Biochemist: This site on cell division protein ZapA sets an oily patch beside a run of charged residues, so a binder has to suit both chemistries at once.

The target sequence is: MAQVTVTIDGKAYRMACEEGQEDHLTDLAARFDQYVSHLKGQFGEIGDLRLTVMAAIMVTDELSEVDRRLKALETEVDGLKRARDAAVAEQADAEEALASALTEVTTQIQGLAARIVNRPTPPAQPAHPTAHPPAHPR

The starting minibinder is: SPFFESDEEVRAQIEFFRDMFRFIRGGDDDGYFSDEDRLRLLRLLLRMMRNFFQNNPDFSDFFRDDDELFMSFFFLYLSIRRLLRRLEQQ

Predicted structure:
């Protein structure tokens, strides 16, 4: 068990702590003392109990604001993830549509080539339609 | 009691600061102040509140004895400070 002494509003406080926590507790006390000093600058000598309660409320208010900003940022991240997923899905759909169109064109070209090889006839012959899944685009 | 008149005077001053804050804050549909103007006015309001508290020893002594009234002033201060910080952070 280690011990640390911190100073708040010019008063010393001795605290027991786990070994290795001394610097952390000193930093916390110094940060809290900044709120105390600020409040003394604004309100003067108002009594130790009032000053302490006000400093605690001010810290709690800032914690609440940090929590609000954290939740807003989490919402923004979720929105960006959804937008990314939608864009990936749209790209996959576009790639599938292109592959289907190229397959249809390839089949029509192969059909036309087979007709040319087997028959020297003028172009009035009907083209072989391509079998295809649901919608003709366009 | 003569202290009722002093208490009412302090309450009126706190309500004056509260009314100023409501006016500066406004409604979203108002559009009366730009955010830059709100920043300047909120900083001025905090300065006026600090000067009121520090330059009127009779009021400082009165607040020492009336926790409800003092906490009312402090919560107004926190509300103004919160809006000011949100505007500064954009």
């Amino acid at each position: 068990m280690a011990q640390v002494t911190v100073t708040i509003d010019g008063k010393a406080y001795r605290m027991a702590c786990e070994e290795g926590q001394e610097d952390h507790l000193t930093d916390l006390a110094a940060r809290f003392d900044q709120y105390v000093s600020h409040l003394k600058g604004q309100f003067g000598e108002i009594g130790d109990l009032r000053l302490t309660v006000m400093a605690a409320i001010m810290v709690t208010d800032e914690l609440s604001e940090v929590d609000r900003r954290l939740k807003a940022l989490e919402t923004e991240v979720d929105g960006l993830k959804r937008a990314r997923d939608a864009a990936v899905a749209e790209q996959a759909d576009a790639e599938e549509a292109l592959a289907s169109a190229l397959t249809e064109v390839t089949t029509q070209i192969q059909g036309l080539a087979a007709r040319i090889v087997n028959r020297p006839t003028p172009p009035a012959q009907p083209a072989h339609p391509t079998a295809h899944p649901p919608a003709h685009p366009r | 009691s003569p202290f009722f008149e002093s208490d009412e005077e302090v309450r009126a001053q706190i309500e004056f600061f509260r009314d100023m804050f409501r006016f500066i804050r406004g409604g979203d549909d108002d559009g009366y102040f730009s955010d830059e103007d709100r920043l300047r006015l909120l900083r001025l309001l905090l300065r006026m509140m600090r000067n009121f508290f520090q330059n009127n020893p009779d009021f400082s002594d009165f607040f020492r004895d009336d926790d409800e009234l003092f906490m009312s002033f402090f919560f107004l201060y926190l509300s103004i400070r919160r809006l000011l910080r949100r505007l500064e952070q954009q």

Structural biologist: Every structure and outcome here is computed, with no experimental check. The binder's fourth helix supplies most of the interface, running from the target's F43 and M54 to its D61, E62 and E65.

Biochemist: The first step changes the binder from Q to L at position 54 and S to R at position 60. What happens?

Structural biologist: Q54, in helix 2, hydrogen-bonds to the backbone of target G41 and Q42; S60, in helix 3, has no stable partner. The pair scores above the start and becomes the working design. L54 rests against target F43 while R60 stays free, so hydrophobic burial may explain it, though neither substitution is isolated.

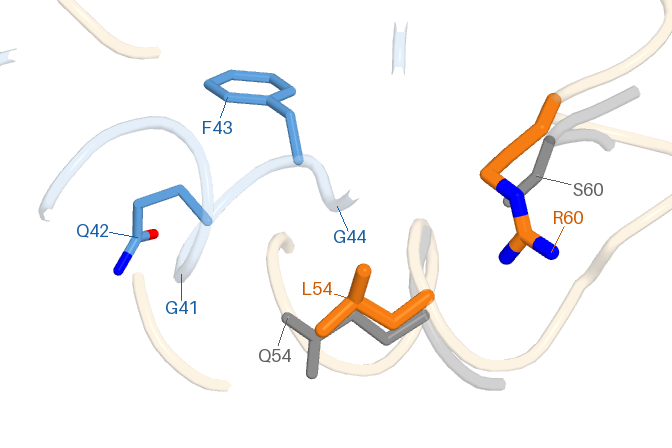
Q to L at position 54 and S to R at position 60, with old side chains gray, new ones orange and target G41 to G44 blue. Each close-up shows one of several predicted models, with close polar atoms joined by dashes; the text counts only contacts that most of the models share.

Biochemist: What about R to K at position 86?

Structural biologist: R86, in helix 4, forms a salt bridge with target E65 and lies against R68 despite their like charges. Lysine scores below the working design. It holds no lasting contact, suggesting that positive charge alone is insufficient.

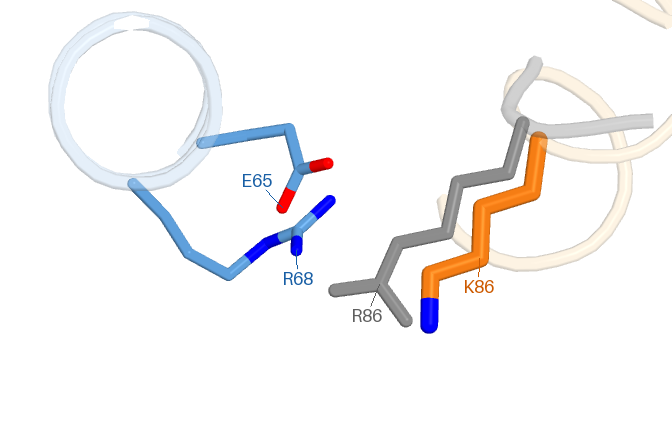
R to K at position 86, with target E65 and R68.

Biochemist: And R to W at position 86?

Structural biologist: Replacing that same arginine is again predicted to diminish binding. Tryptophan finds no steady partner, and binder L78 leaves target M58. Bulk apparently cannot replace arginine's polar reach.

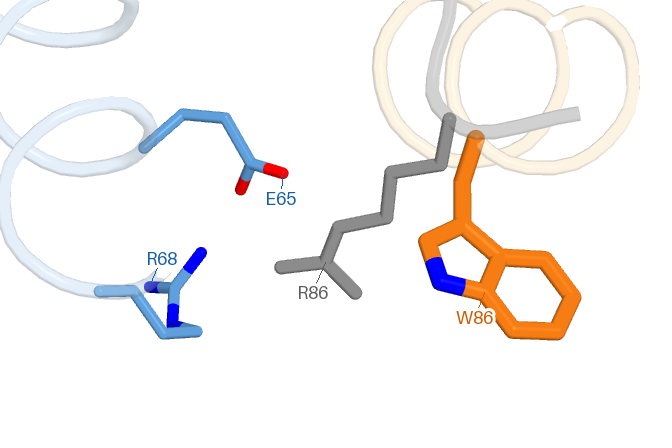
R to W at position 86, with target E65 and R68.

Biochemist: R to Y at position 81?

Structural biologist: R81, in helix 4, touches target M58 and pairs with E62. The modelled interface improves, and tyrosine is kept. Its ring meets target H38 and M58, probably suiting that less charged surface, while binder R82 takes over pairing with E62 from R81 and R85.

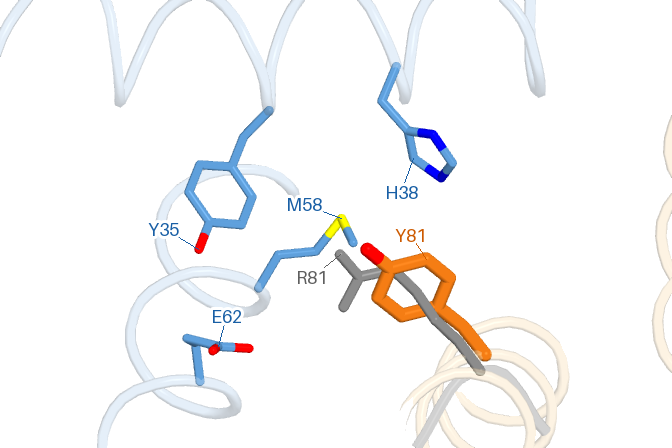
R to Y at position 81, with target H38, M58 and E62.

Biochemist: F to I at position 63, with R to Y at position 64?

Structural biologist: Both helix 3 residues hydrogen-bond through their backbones to target R50. This step scores below the working design. Y64 adds contacts with target I46 and the F43 backbone, but I63 only grazes R50, and binder L54 and F70 leave F43. Those losses may outweigh the gains.

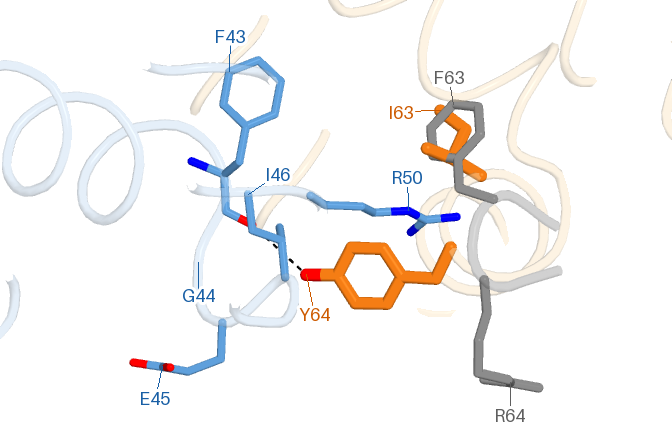
F to I at position 63 and R to Y at position 64, with target F43, I46 and R50.

Biochemist: How does L to F at position 54 fare?

Structural biologist: L54 sits on target F43. With phenylalanine, the modelled interface deteriorates. The ring also reaches target Q42 and G44, but binder R50 loses its packing against Q42, and binder F74 against M58. Perhaps the larger group displaces its neighbours.

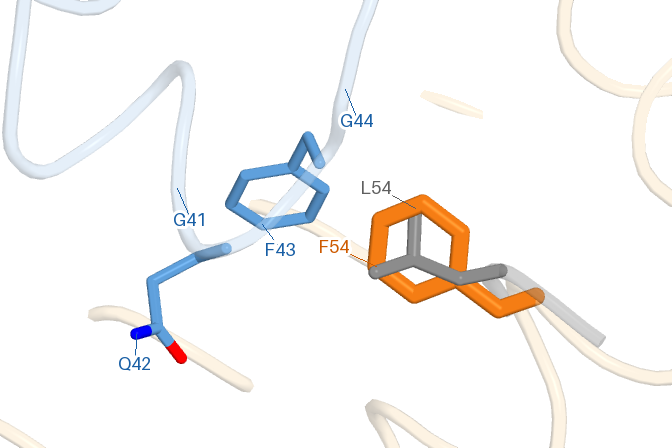
L to F at position 54, with target G41 to G44.

Biochemist: Q to R at position 89?

Structural biologist: Q89, near the end of helix 4, hydrogen-bonds to target R69. The variant scores about level, so glutamine stays. Arginine pairs with target E65 but lies beside positive R69, and the effects may cancel.

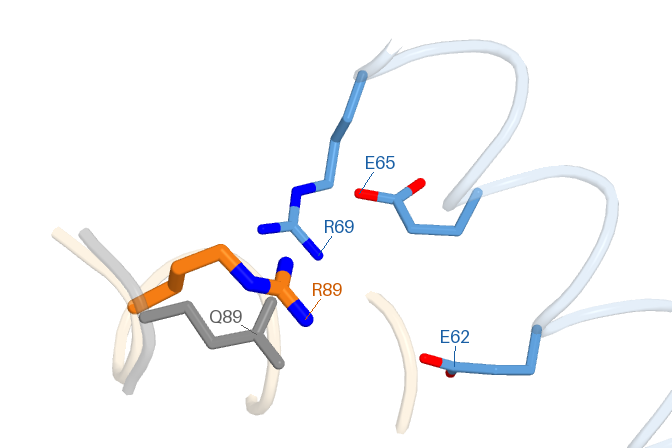
Q to R at position 89, with target E65 and R69.

Biochemist: R to Y at position 82?

Structural biologist: R82 bridges target D61 and E62 and leans on E65. Tyrosine is predicted to diminish binding sharply. No reliable pose emerges, plausibly because a neutral ring cannot balance those clustered acids.

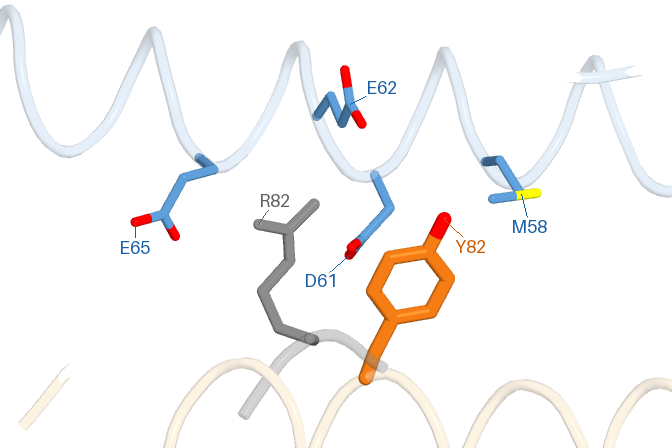
R to Y at position 82, with target D61, E62 and E65.

Biochemist: And R to H at position 82?

Structural biologist: The same salt bridges are at stake, and histidine scores far below the working design. It hydrogen-bonds to target D61 and touches E65, but is probably too short and too weakly charged to hold both acids.

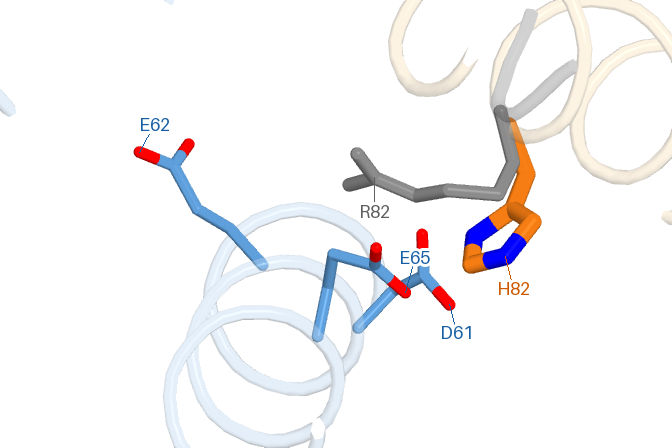
R to H at position 82, with target D61, E62 and E65.

Biochemist: L to D at position 54?

Structural biologist: Leucine covers target F43, and aspartate is predicted to diminish binding greatly. Its placement is uncertain, but burying a carboxylate against that ring would likely be costly.

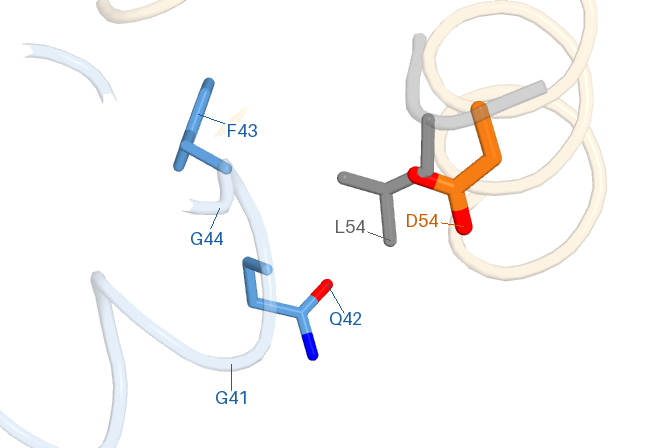
L to D at position 54, with target G41 to G44.

Biochemist: Take L to E at position 46 with F to N at position 73.

Structural biologist: Binder L46, in helix 2, brushes target Q42, while F73, in helix 4, contacts target F43. The pair scores far below the working design, without a dependable pose. Both substitutions remove hydrophobic surface, and either could be responsible.

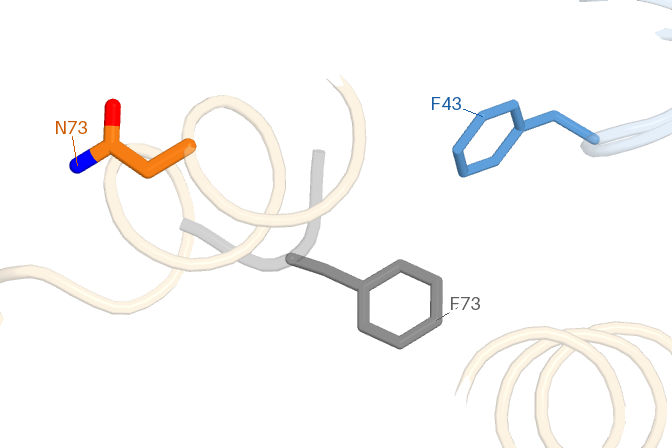
F to N at position 73, laid onto the earlier design's pose, with target F43.

Biochemist: F to I at position 53, plus R to Q at position 86?

Structural biologist: Binder F53 covers target F43 and I46; R86 pairs with target E65. The modelled interface deteriorates badly. I53 retains only F43, Q86 hydrogen-bonds to E65, and binder R82 loses target E62. Both ends of the interface seem to suffer.

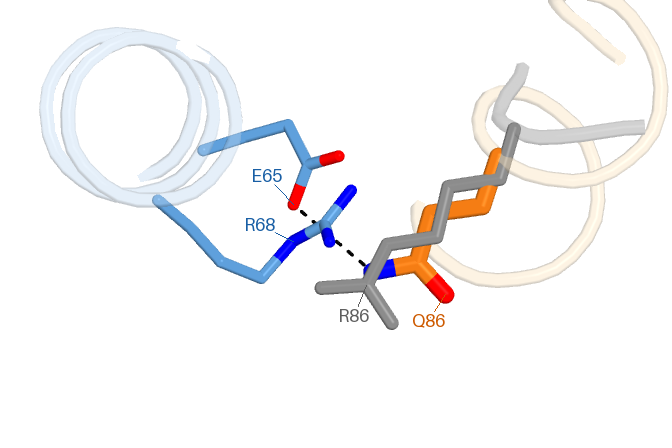
R to Q at position 86, with target E65 and R68.

Biochemist: Y to Q at position 77, and R to N at position 82?

Structural biologist: Y77 hydrogen-bonds to target H38 and lies over Q42 and F43; R82 holds the target's acids. This step scores far below the working design. The binder cannot be placed reliably, perhaps because it loses a ring and a charge together.

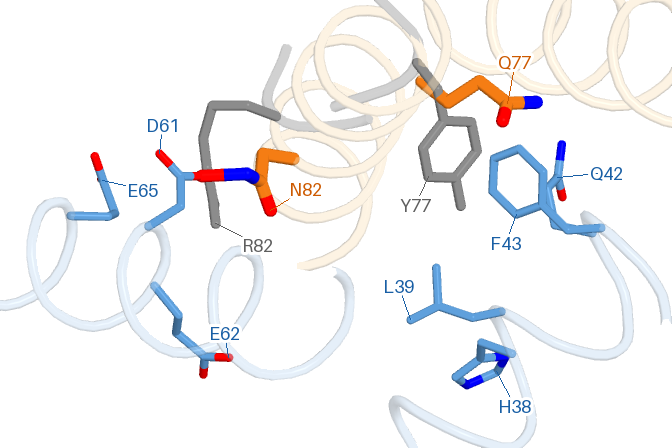
Y to Q at position 77 and R to N at position 82, with target H38, F43, D61 and E62.

Biochemist: L to Q at position 54, with F to M at position 74?

Structural biologist: L54 touches target F43, and F74 spans target F43, M54, I57 and M58. The pair is predicted to diminish binding severely, leaving the pose unresolved. The starting design docks with Q54, so I suspect the lost ring contributes, though it is not tested alone.

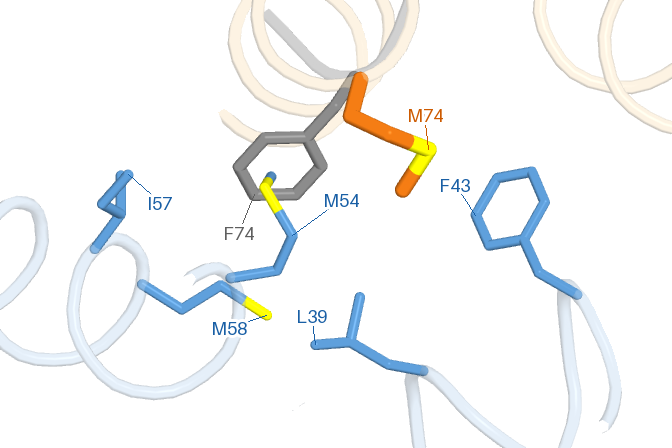
F to M at position 74, with target F43, M54, I57 and M58.

Biochemist: L to H at position 54, and Y to I at position 81?

Structural biologist: Leucine meets target F43, and tyrosine meets H38 and M58. The result scores far below the working design. There is no trustworthy geometry, but added polarity at 54 or lost ring surface at 81 could matter.

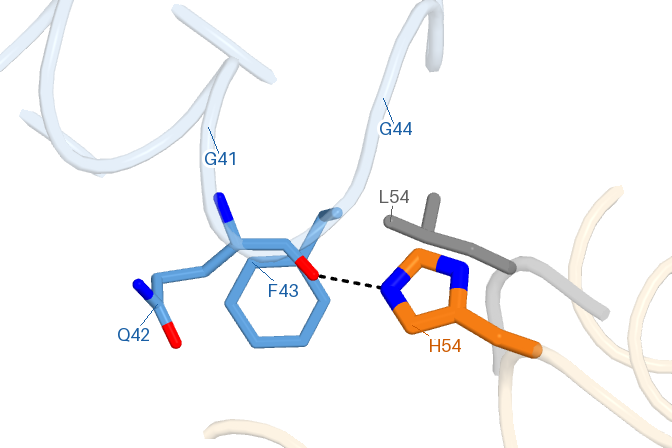
L to H at position 54, with target G41 to G44.

Biochemist: What of R to M at position 50 with F to R at position 75?

Structural biologist: The binder's R50 hydrogen-bonds to the target's G41 backbone and touches Q42; F75 rests on target I57. The modelled interface deteriorates markedly. M50 reaches target F43, but R75 has no stable partner, and binder R82 loses target E62 and E65. Charge beside I57 may be unwelcome, as may losing the hydrogen bond.

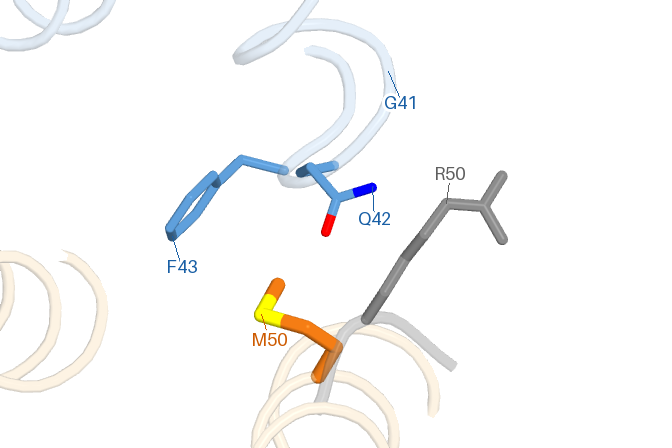
R to M at position 50, with target G41, Q42 and F43.

Biochemist: L to F at position 78, and Y to F at position 81?

Structural biologist: L78 lies against target D61, and Y81 against target H38 and M58. Together the substitutions score far below the working design. No convincing pose results, so contacts cannot explain why.

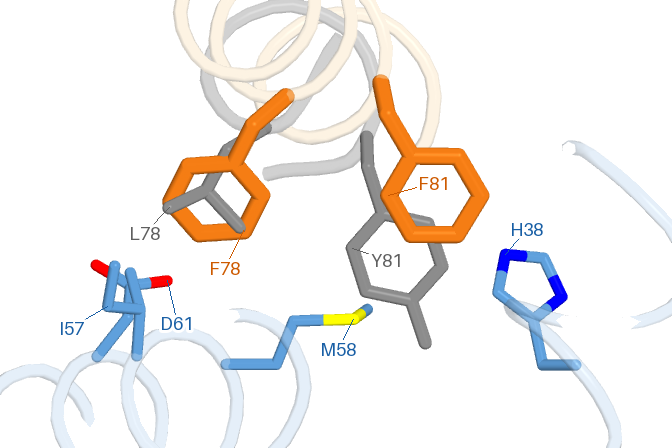
L to F at position 78 and Y to F at position 81, with target H38, M58 and D61.

Biochemist: R to P at position 50, with R to Q at position 82?

Structural biologist: The first arginine engages target G41 and Q42, the second the acidic cluster. This step is predicted to diminish binding. P50 touches target Q42 and F43, while Q82 only skims D61. Binder R85 now pairs with D61, possibly cushioning the loss.

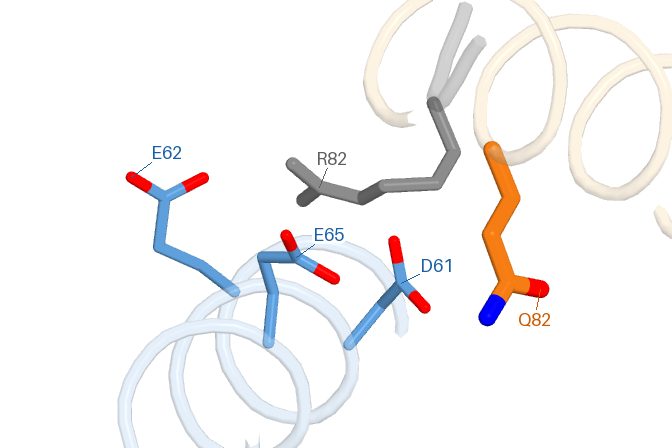
R to Q at position 82, with target D61, E62 and E65.

Biochemist: M to W at position 71, and Y to W at position 77?

Structural biologist: In helix 4, M71 hardly reaches target I57, while Y77 contacts target H38, Q42 and F43. The pair is predicted to boost binding, and both are kept. W71 settles on target V53 and M54. W77 spans target H38, L39, Q42, F43 and M58, hydrogen-bonding to Q42. Binder F70 leaves F43 and binder F74 leaves M58, but the broader rings probably compensate. Neither can be credited alone.

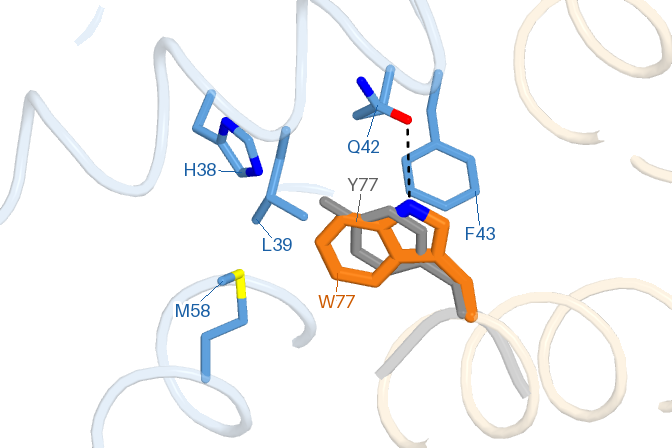
Y to W at position 77, with target H38, L39, Q42, F43 and M58.

Biochemist: Which design is best overall?

Structural biologist: That one, carrying L54, R60, W71, W77 and Y81. It scores far above the start, with a confidently predicted interface.

Its sequence is: SPFFESDEEVRAQIEFFRDMFRFIRGGDDDGYFSDEDRLRLLRLLLRMMRNFFLNNPDFRDFFRDDDELFWSFFFLWLSIYRLLRRLEQQ

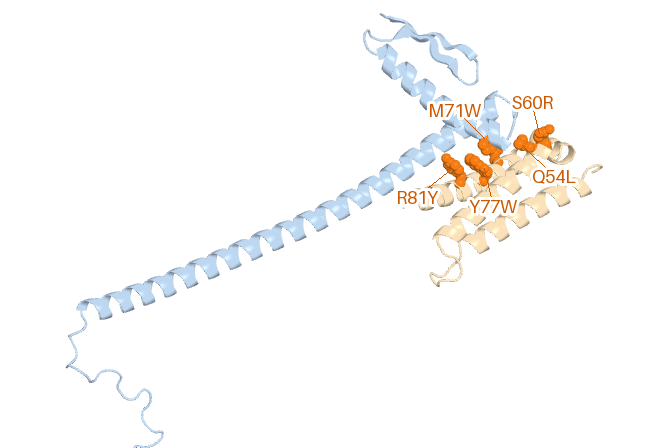
The final complex, with the target pale blue, the binder pale orange and side chains that differ from the start as orange spheres.

Biochemist: So what does this target want from a binder?

Structural biologist: The predictions favor an aromatic face on helix 4, with F70, W71, F73, F74, F75, W77 and Y81 over the target's patch around F43, M54, I57 and M58. Binder F53 and a moderately sized hydrophobe at 54 flank target F43. They also favor arginines at 82 and 86 against the target's acids, while binder D67 and the backbone at 63 and 64 hold target R50. They argue against putting polar or charged groups on the hydrophobic face, replacing those arginines, even with lysine at 86, and assuming that a bigger side chain always helps.